The binder covered a helix and the neighboring loop and strands of a Pantoea protein containing a type IV restriction endonuclease Mrr domain. This surface combined exposed hydrophobic side chains with acidic and basic ones. The binder was an antibody Fv, numbered here sequentially along each chain.

Target: MNSSDQAVISATSFTQAATLLEQSSRAHVQLSWNISGDEFFRLVNLVKQGSEMSIEKEEDVFWLTQK

Starting design: VH: EVQLQESGPSLVKPSQTLSLTCSVTGVSVKDENWNWIRKFPGNKFEYMGYILYNGLTFYNPSLKSRISFTRDTSKNQFYLKLNSVTTEDTATYYCAIMEEGIWGAGTTVTVSS VL: DVVMTQSPVSLPVSLGDQASISCRSSQSNVDSNGNTILHWFLQKPGQSPKLLIYKVSNRASGVPDRFSGSGSGTDFTFKISRVEAEDLGVYFCFQFLQPLFTFGGGTKLEIK

In silico complex, binder last:
Amino acid sequence: MNSSDQAVISATSFTQAATLLEQSSRAHVQLSWNISGDEFFRLVNLVKQGSEMSIEKEEDVFWLTQK
Amino acid sequence: EVQLQESGPSLVKPSQTLSLTCSVTGVSVKDENWNWIRKFPGNKFEYMGYILYNGLTFYNPSLKSRISFTRDTSKNQFYLKLNSVTTEDTATYYCAIMEEGIWGAGTTVTVSS
Amino acid sequence: DVVMTQSPVSLPVSLGDQASISCRSSQSNVDSNGNTILHWFLQKPGQSPKLLIYKVSNRASGVPDRFSGSGSGTDFTFKISRVEAEDLGVYFCFQFLQPLFTFGGGTKLEIK
């Protein structure tokens, strides 16, 4: 069993979420802060630039997940 | 230079579906995050939602049951569909890349019998 | 709901004058990084909206330094130090803090 598939992290800021993207984490990261439109689109565009993560939406909650 | 141009019907009858097109030049529709915004008579703007580069959508909860966005990469176009319109949907509609401050000039739609 | 209130509704000026526009938010809008998410744009008749100022005081690319923004909390000000003819139109404040973008009612800058 791969323990990284079970990791759930609640990111509470843009800086924390961006750091987790750079670390090539296998965690499932919940975006758990009051996100500004600027922060949100910056994060989306960081994901677009070719990280191993994708942005997903489950029941109106955004997640960064392993591709 | 990125340019956006909205097009569609100027008049739609109540209960019909409003379909609008955003035609894009200067960038591929698949490479940006797209937004629809509308301006009611009296200068009141309302954010309608987005479709991200990866196809993920958000819709304003007030419109969620009636609205959908799609894209066509071969035509480089981004679309709005708004079902079951009423006179309260009369507005000027804009497509935009909000994080870049790039908007189209808008297209005015009147909903009337 | 967040309500954005702009004043004045109409602002007649002479070319070369300073212009000042007020925007008040019904609640404070600070994101997780401490940024206040209050922005300003200009719309001329039949033209696309043009972003001028983002996050209270930052000029968008290509915007002249005669345009400035300031404020904190719930009270914000947009200024033009010397109005030129190309500056005429309707100015709006707006913000994004979950769940939605909200917009001011607009201020029409016009020649008196």

Every structure and outcome below reflects a computed picture of the interface, and none was measured in a lab.

## Mutant 1: CDR-L3

Light-chain p.Pro99Ile was computed to be unfavorable relative to the starting design, which remained the current lead. Proline had made no consistent contact, whereas isoleucine lay against target Ile35, Phe40 and Phe62 and formed a backbone hydrogen bond with Ile35. These added contacts did not explain the result.

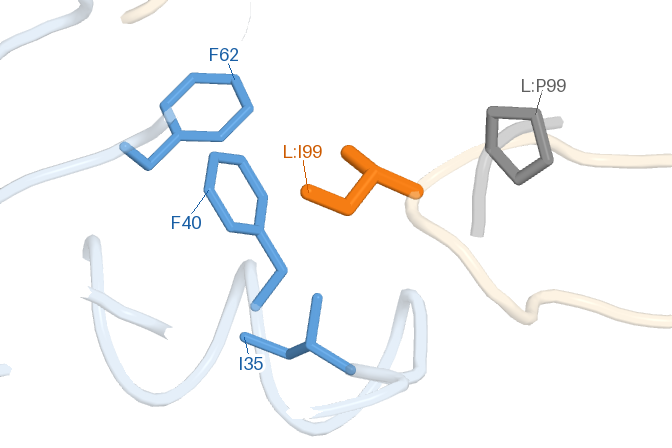
Light-chain p.Pro99Ile near target Ile35, Phe40 and Phe62, with the old binder overlaid on the new pose (old side chain gray, new orange, target blue). Only one of the repeated predictions is pictured each time, with dashes for its possible hydrogen bonds; the text counts only contacts that most of the models share.

## Mutant 2: CDR-H2 and CDR-L1

Heavy-chain p.Tyr50Glu with light-chain p.Ser32Tyr and p.Asn33Leu was strongly disfavored by the calculation. Heavy-chain Tyr50 had rested on target Phe40 and Phe41, and light-chain Ser32 had hydrogen-bonded to target Glu39. The mutant could not be placed reliably, so its contacts were unknown. A carboxylate beside two phenyl rings may have been costly, but no change was tested alone.

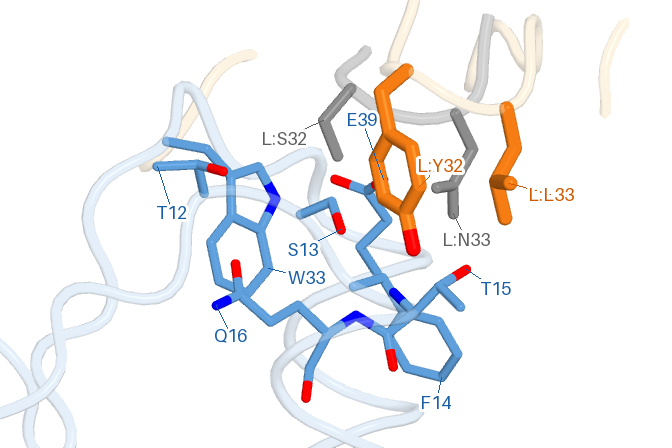
Light-chain p.Ser32Tyr and p.Asn33Leu overlaid on the earlier pose, near target Ser13, Phe14 and Glu39.

## Mutant 3: CDR-H1 and CDR-L1

Heavy-chain p.Asn33Tyr with light-chain p.Ser32Thr and p.Asn33Glu gave a poorer predicted binder. Light-chain Thr32 kept the hydrogen bond to target Glu39, and light-chain Glu33 gained a salt bridge to target Arg42. Heavy-chain Tyr33 still touched target Phe41 but lacked asparagine's hydrogen bond to target Asn45, one possible cause of the decline.

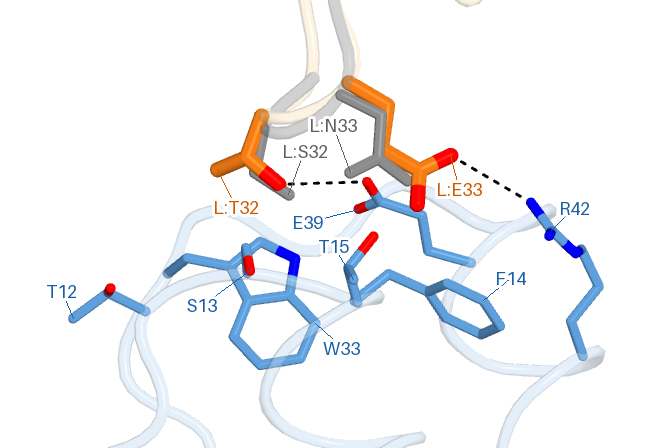
Light-chain p.Ser32Thr and p.Asn33Glu beside target Ser13, Phe14, Trp33, Glu39 and Arg42.

## Mutant 4: CDR-H2

Heavy-chain p.Tyr53Gln was predicted to destabilize the complex. Tyrosine had covered Val44 and Lys48 on the target helix. Glutamine hydrogen-bonded to target Asn45 and Lys48 but left Val44, and the heavy-chain Asp31 backbone lost its bond to Lys48. The new polar contacts apparently could not replace a broad ring lying on the helix.

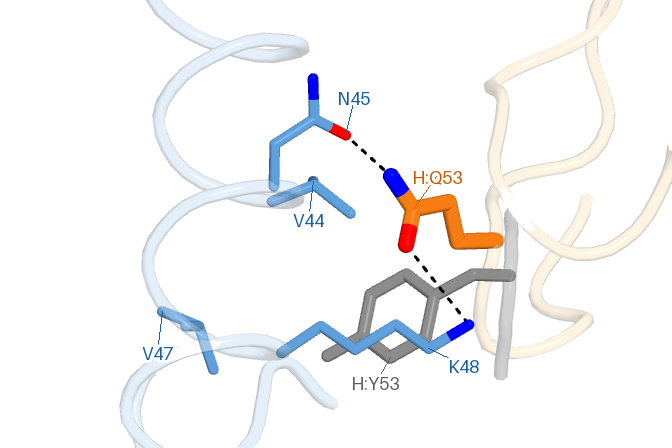
Heavy-chain p.Tyr53Gln with target Val44, Asn45 and Lys48.

## Mutant 5: CDR-H2 and CDR-L1

Heavy-chain p.Phe58Asp with light-chain p.Asn33Ser was computed to be favorable, and this mutant became the current lead. Heavy-chain Phe58 had only grazed target Lys57. Aspartate formed a salt bridge with that lysine, although the heavy-chain Thr57 backbone lost its bond to it. Light-chain Ser33 replaced a glancing contact with side-chain and backbone hydrogen bonds to target Glu39. Each change gave a charged target residue a suitable partner, so either or both may have helped.

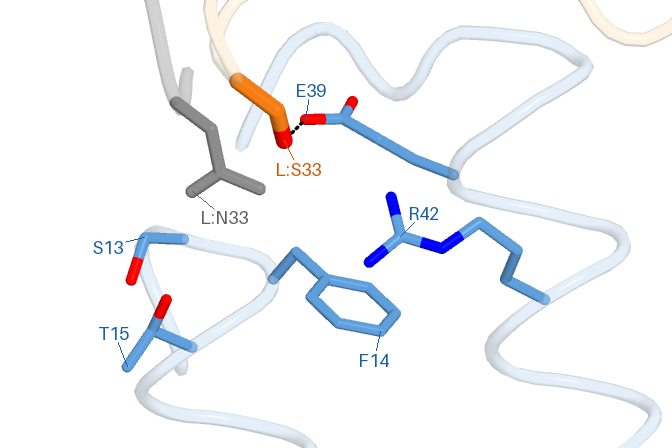
Light-chain p.Asn33Ser near target Phe14, Glu39 and Arg42.

## Mutant 6: CDR-L3

Light-chain p.Pro99Ile, made on the new background, was favored by the calculation and carried forward. Proline now touched target Phe40, and isoleucine reached both Phe40 and Phe62, while heavy-chain Leu56 lost its contact with the latter. Light-chain Phe96 gained a backbone hydrogen bond with target Asp38. A larger aliphatic group plausibly suited this aromatic patch, but the opposite result in mutant 1 suggested that its value depended on the surrounding interface.

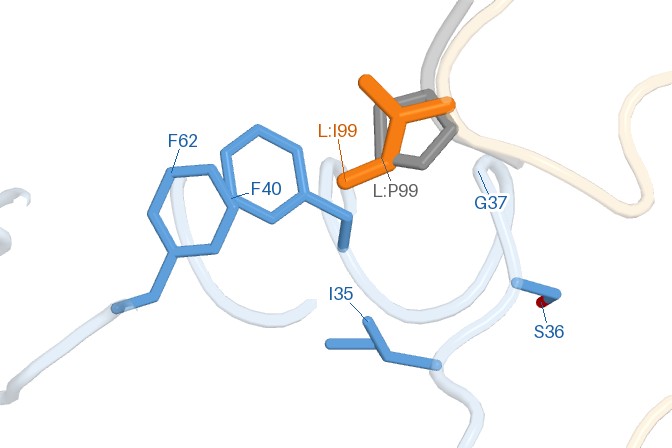
Light-chain p.Pro99Ile beside target Ile35, Phe40 and Phe62.

## Mutant 7: CDR-L1 and CDR-L3

Light-chain p.Ile37Leu and p.Leu97Ile were predicted to be harmless but brought no gain, and the current lead stood. Both preserved size and hydrophobicity: light-chain Leu37 still met target Asp38, and light-chain Ile97 still skimmed the target loop from Ile35 to Gly37. Light-chain Lys55 lost its salt bridge to target Asp38 without evident cost.

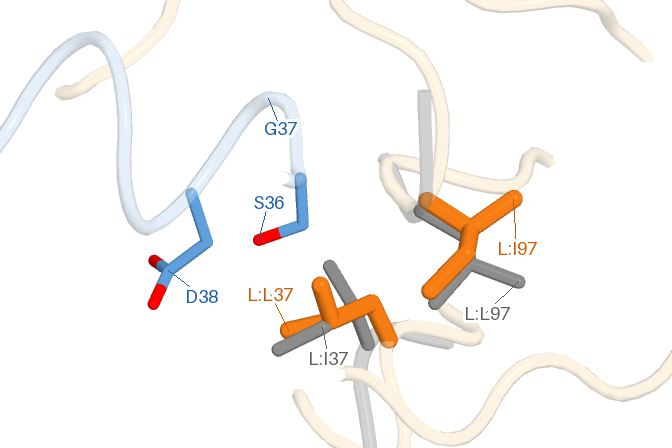
Light-chain p.Leu97Ile and p.Ile37Leu near target Ser36, Gly37 and Asp38.

## Mutant 8: CDR-H3 and CDR-L3

Heavy-chain p.Gly101Asp with light-chain p.Leu97Ile and p.Phe101Gly was predicted to stabilize the complex, and all three changes entered the current lead. None of the new residues made substantial contact, and light-chain Phe101 had only brushed target Phe41. The gains lay elsewhere. Light-chain Gln98 formed a backbone hydrogen bond with target Gly37, light-chain Ile99 reached target Ile35, and heavy-chain Leu56 replaced heavy-chain Asp58 in packing against target Lys57. Glycine may have let CDR-L3 settle differently, though its effect was not isolated.

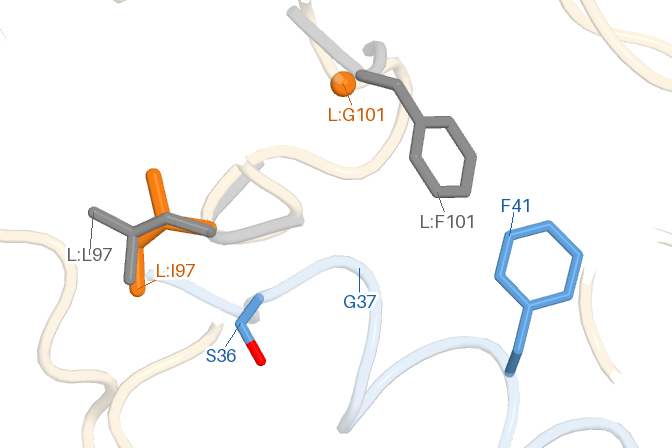
Light-chain p.Leu97Ile and p.Phe101Gly with target Ser36, Gly37 and Phe41.

## Mutant 9: CDR-L1

Light-chain p.Asn35Asp was computed to be neutral and was not kept. Asparagine had sat at the fringe of target Asp38 and Arg42, and aspartate put a like charge near Asp38. Solvent or the nearby arginine may have softened the repulsion.

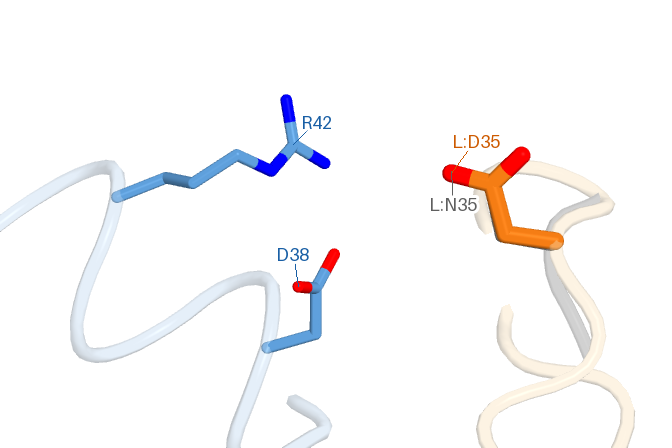
Light-chain p.Asn35Asp near target Asp38 and Arg42.

## Mutant 10: CDR-H2

Heavy-chain p.Tyr50Arg and p.Leu56Tyr produced a far poorer predicted binder. Arginine kept tyrosine's contact with target Phe40 but not Phe41. Heavy-chain Asn33 and Leu52 also lost Phe41, and Asn33 no longer bonded to target Asn45. Heavy-chain Tyr56 hydrogen-bonded to target Glu56 but gave up leucine's contacts with target Ile55 and Phe62. Both changes appeared to erode hydrophobic packing, so neither could be blamed alone.

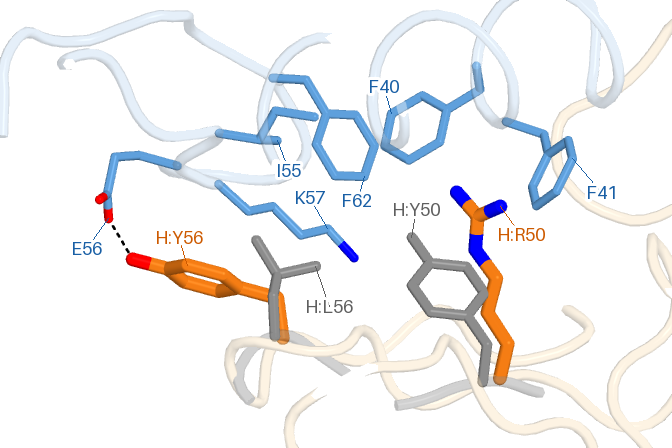
Heavy-chain p.Leu56Tyr and p.Tyr50Arg with target Phe40, Phe41, Ile55, Glu56 and Phe62.

## Mutant 11: The light-chain CDRs

Light-chain p.Ile37Leu, p.Ala60Tyr and p.Phe96Ser were neither favored nor disfavored by the calculation, leaving the current lead in place. Leucine kept the contact with target Asp38, and light-chain position 60 stayed off the interface. Serine retained a backbone bond to target Gly37 but lost the one to Asp38, along with phenylalanine's packing against Gly37, Asp38 and Phe41. Neighbors perhaps compensated: light-chain Ile99 reached target Gly37 and Phe41, and the light-chain Ile97 backbone bonded to Gly37.

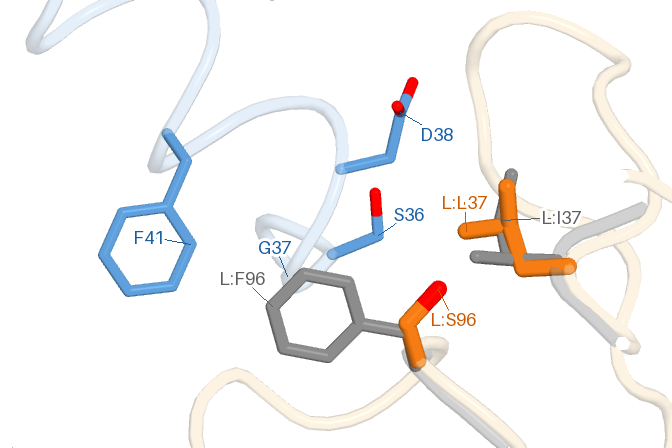
Light-chain p.Phe96Ser and p.Ile37Leu beside target Gly37, Asp38 and Phe41.

## Mutant 12: CDR-L2 and CDR-L3

Light-chain p.Ala60Tyr with the reversion p.Ile99Pro was predicted to make little difference and was not adopted. Tyrosine made no lasting contact. Proline kept target Phe40 but lost Ile35 and Phe62, and light-chain Phe96 lost its backbone bond to target Asp38. The contacts did not explain this tolerance, which again suggested that isoleucine's benefit depended on context.

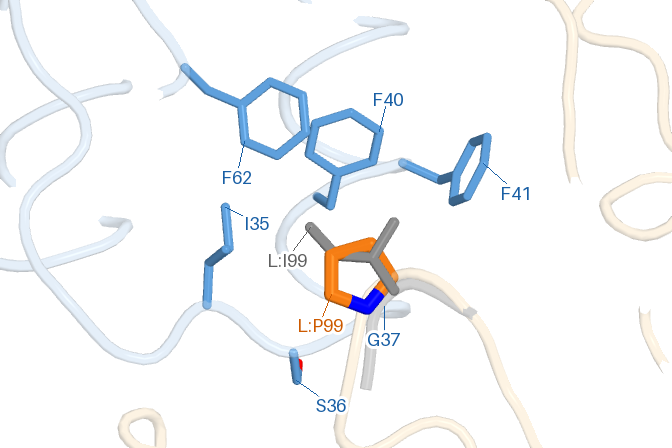
Light-chain p.Ile99Pro near target Ile35, Phe40 and Phe62.

## Mutant 13: The light-chain CDRs

Together, light-chain p.Ile37Leu, p.Ala60Tyr and p.Leu100Ile were computed to be neutral, so the current lead was unchanged. Light-chain positions 60 and 100 had no consistent target contact before or after, and position 37 stayed against target Asp38. Backbone bonds from light-chain Phe96 and Gln98 to target Asp38 and Gly37, respectively, disappeared. Light-chain Lys55 also ceased to sit near the like-charged target Arg42, possibly offsetting those losses.

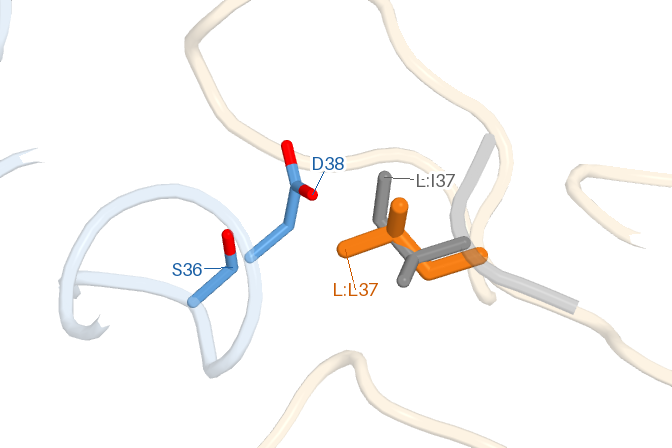
Light-chain p.Ile37Leu with target Ser36 and Asp38.

## Mutant 14: CDR-L1 and CDR-L3

Light-chain p.Asn29Leu, p.Ile37Leu and p.Phe96Ser were predicted to be neither helpful nor harmful and were dropped. Light-chain position 29 remained out of contact, and position 37 still met target Asp38. Serine lost the ring's packing but kept the backbone bonds to target Gly37 and Asp38, which need no aromatic side chain. As in mutant 11, light-chain Ile99 picked up target Gly37 and Phe41.

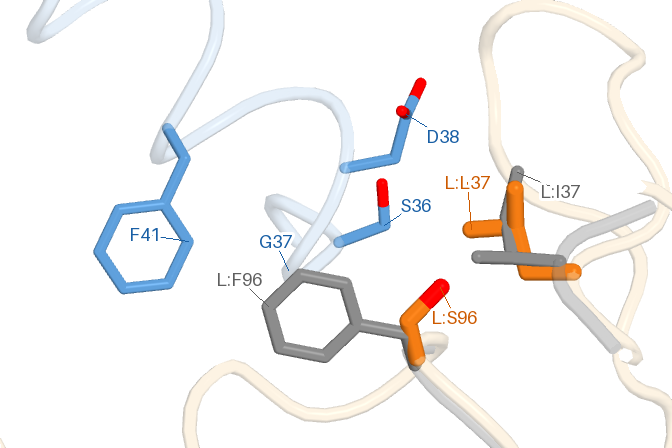
Light-chain p.Phe96Ser and p.Ile37Leu near target Ser36, Gly37, Asp38 and Phe41.

## Mutant 15: CDR-H2

Heavy-chain p.Leu52Asp was predicted to be harmful. Leucine had nestled against target Phe40, Phe41 and Val44, whereas aspartate scarcely reached Val44. Heavy-chain Asn54 also lost its bond to the target Ile55 backbone, and heavy-chain Leu56 lost target Glu56 and Lys57. A short, charged side chain probably suited this hydrophobic patch poorly and loosened the adjoining loop.

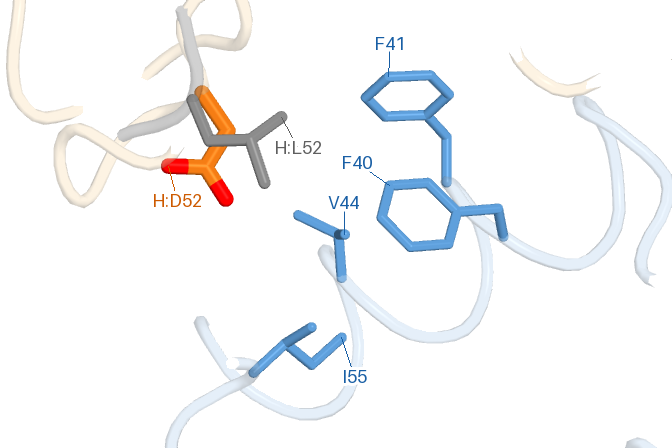
Heavy-chain p.Leu52Asp with target Phe40, Phe41, Val44 and Ile55.

## The resulting design

Mutant 8 was the best overall and a far better predicted binder than the start, with a confidently modelled interface. It carried heavy-chain p.Phe58Asp and p.Gly101Asp, and light-chain p.Asn33Ser, p.Leu97Ile, p.Pro99Ile and p.Phe101Gly.

Final design: VH: EVQLQESGPSLVKPSQTLSLTCSVTGVSVKDENWNWIRKFPGNKFEYMGYILYNGLTDYNPSLKSRISFTRDTSKNQFYLKLNSVTTEDTATYYCAIMEEDIWGAGTTVTVSS VL: DVVMTQSPVSLPVSLGDQASISCRSSQSNVDSSGNTILHWFLQKPGQSPKLLIYKVSNRASGVPDRFSGSGSGTDFTFKISRVEAEDLGVYFCFQFIQILGTFGGGTKLEIK

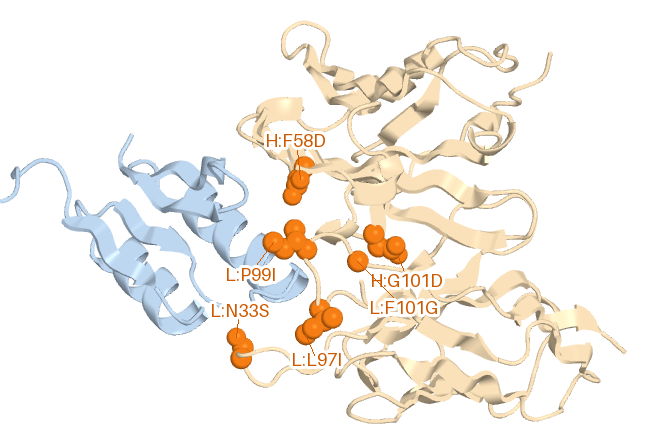
The final complex, with the target pale blue, the binder pale orange and side chains that differ from the start as orange spheres.

## What the predictions favored

The predictions favored aromatic and aliphatic cover over target Phe40, Phe41, Val44 and Phe62, supplied by heavy-chain Tyr50, Leu52, Tyr53 and Leu56. Polar partners surrounded this core: heavy-chain Asn33 and Glu99 for target Asn45, heavy-chain Asp58 for target Lys57, and small hydroxyl side chains at light-chain positions 32 and 33 for target Glu39. CDR-L3 held target Gly37 and Asp38 through its backbone and tolerated several side-chain changes, with light-chain Ile99 helpful only in some settings.

The changes to avoid were those that stripped hydrophobic cover from the target helix. Every mutant with a charge at heavy-chain position 50 or 52, or glutamine at 53, was disfavored by the calculation, even when it gained hydrogen bonds.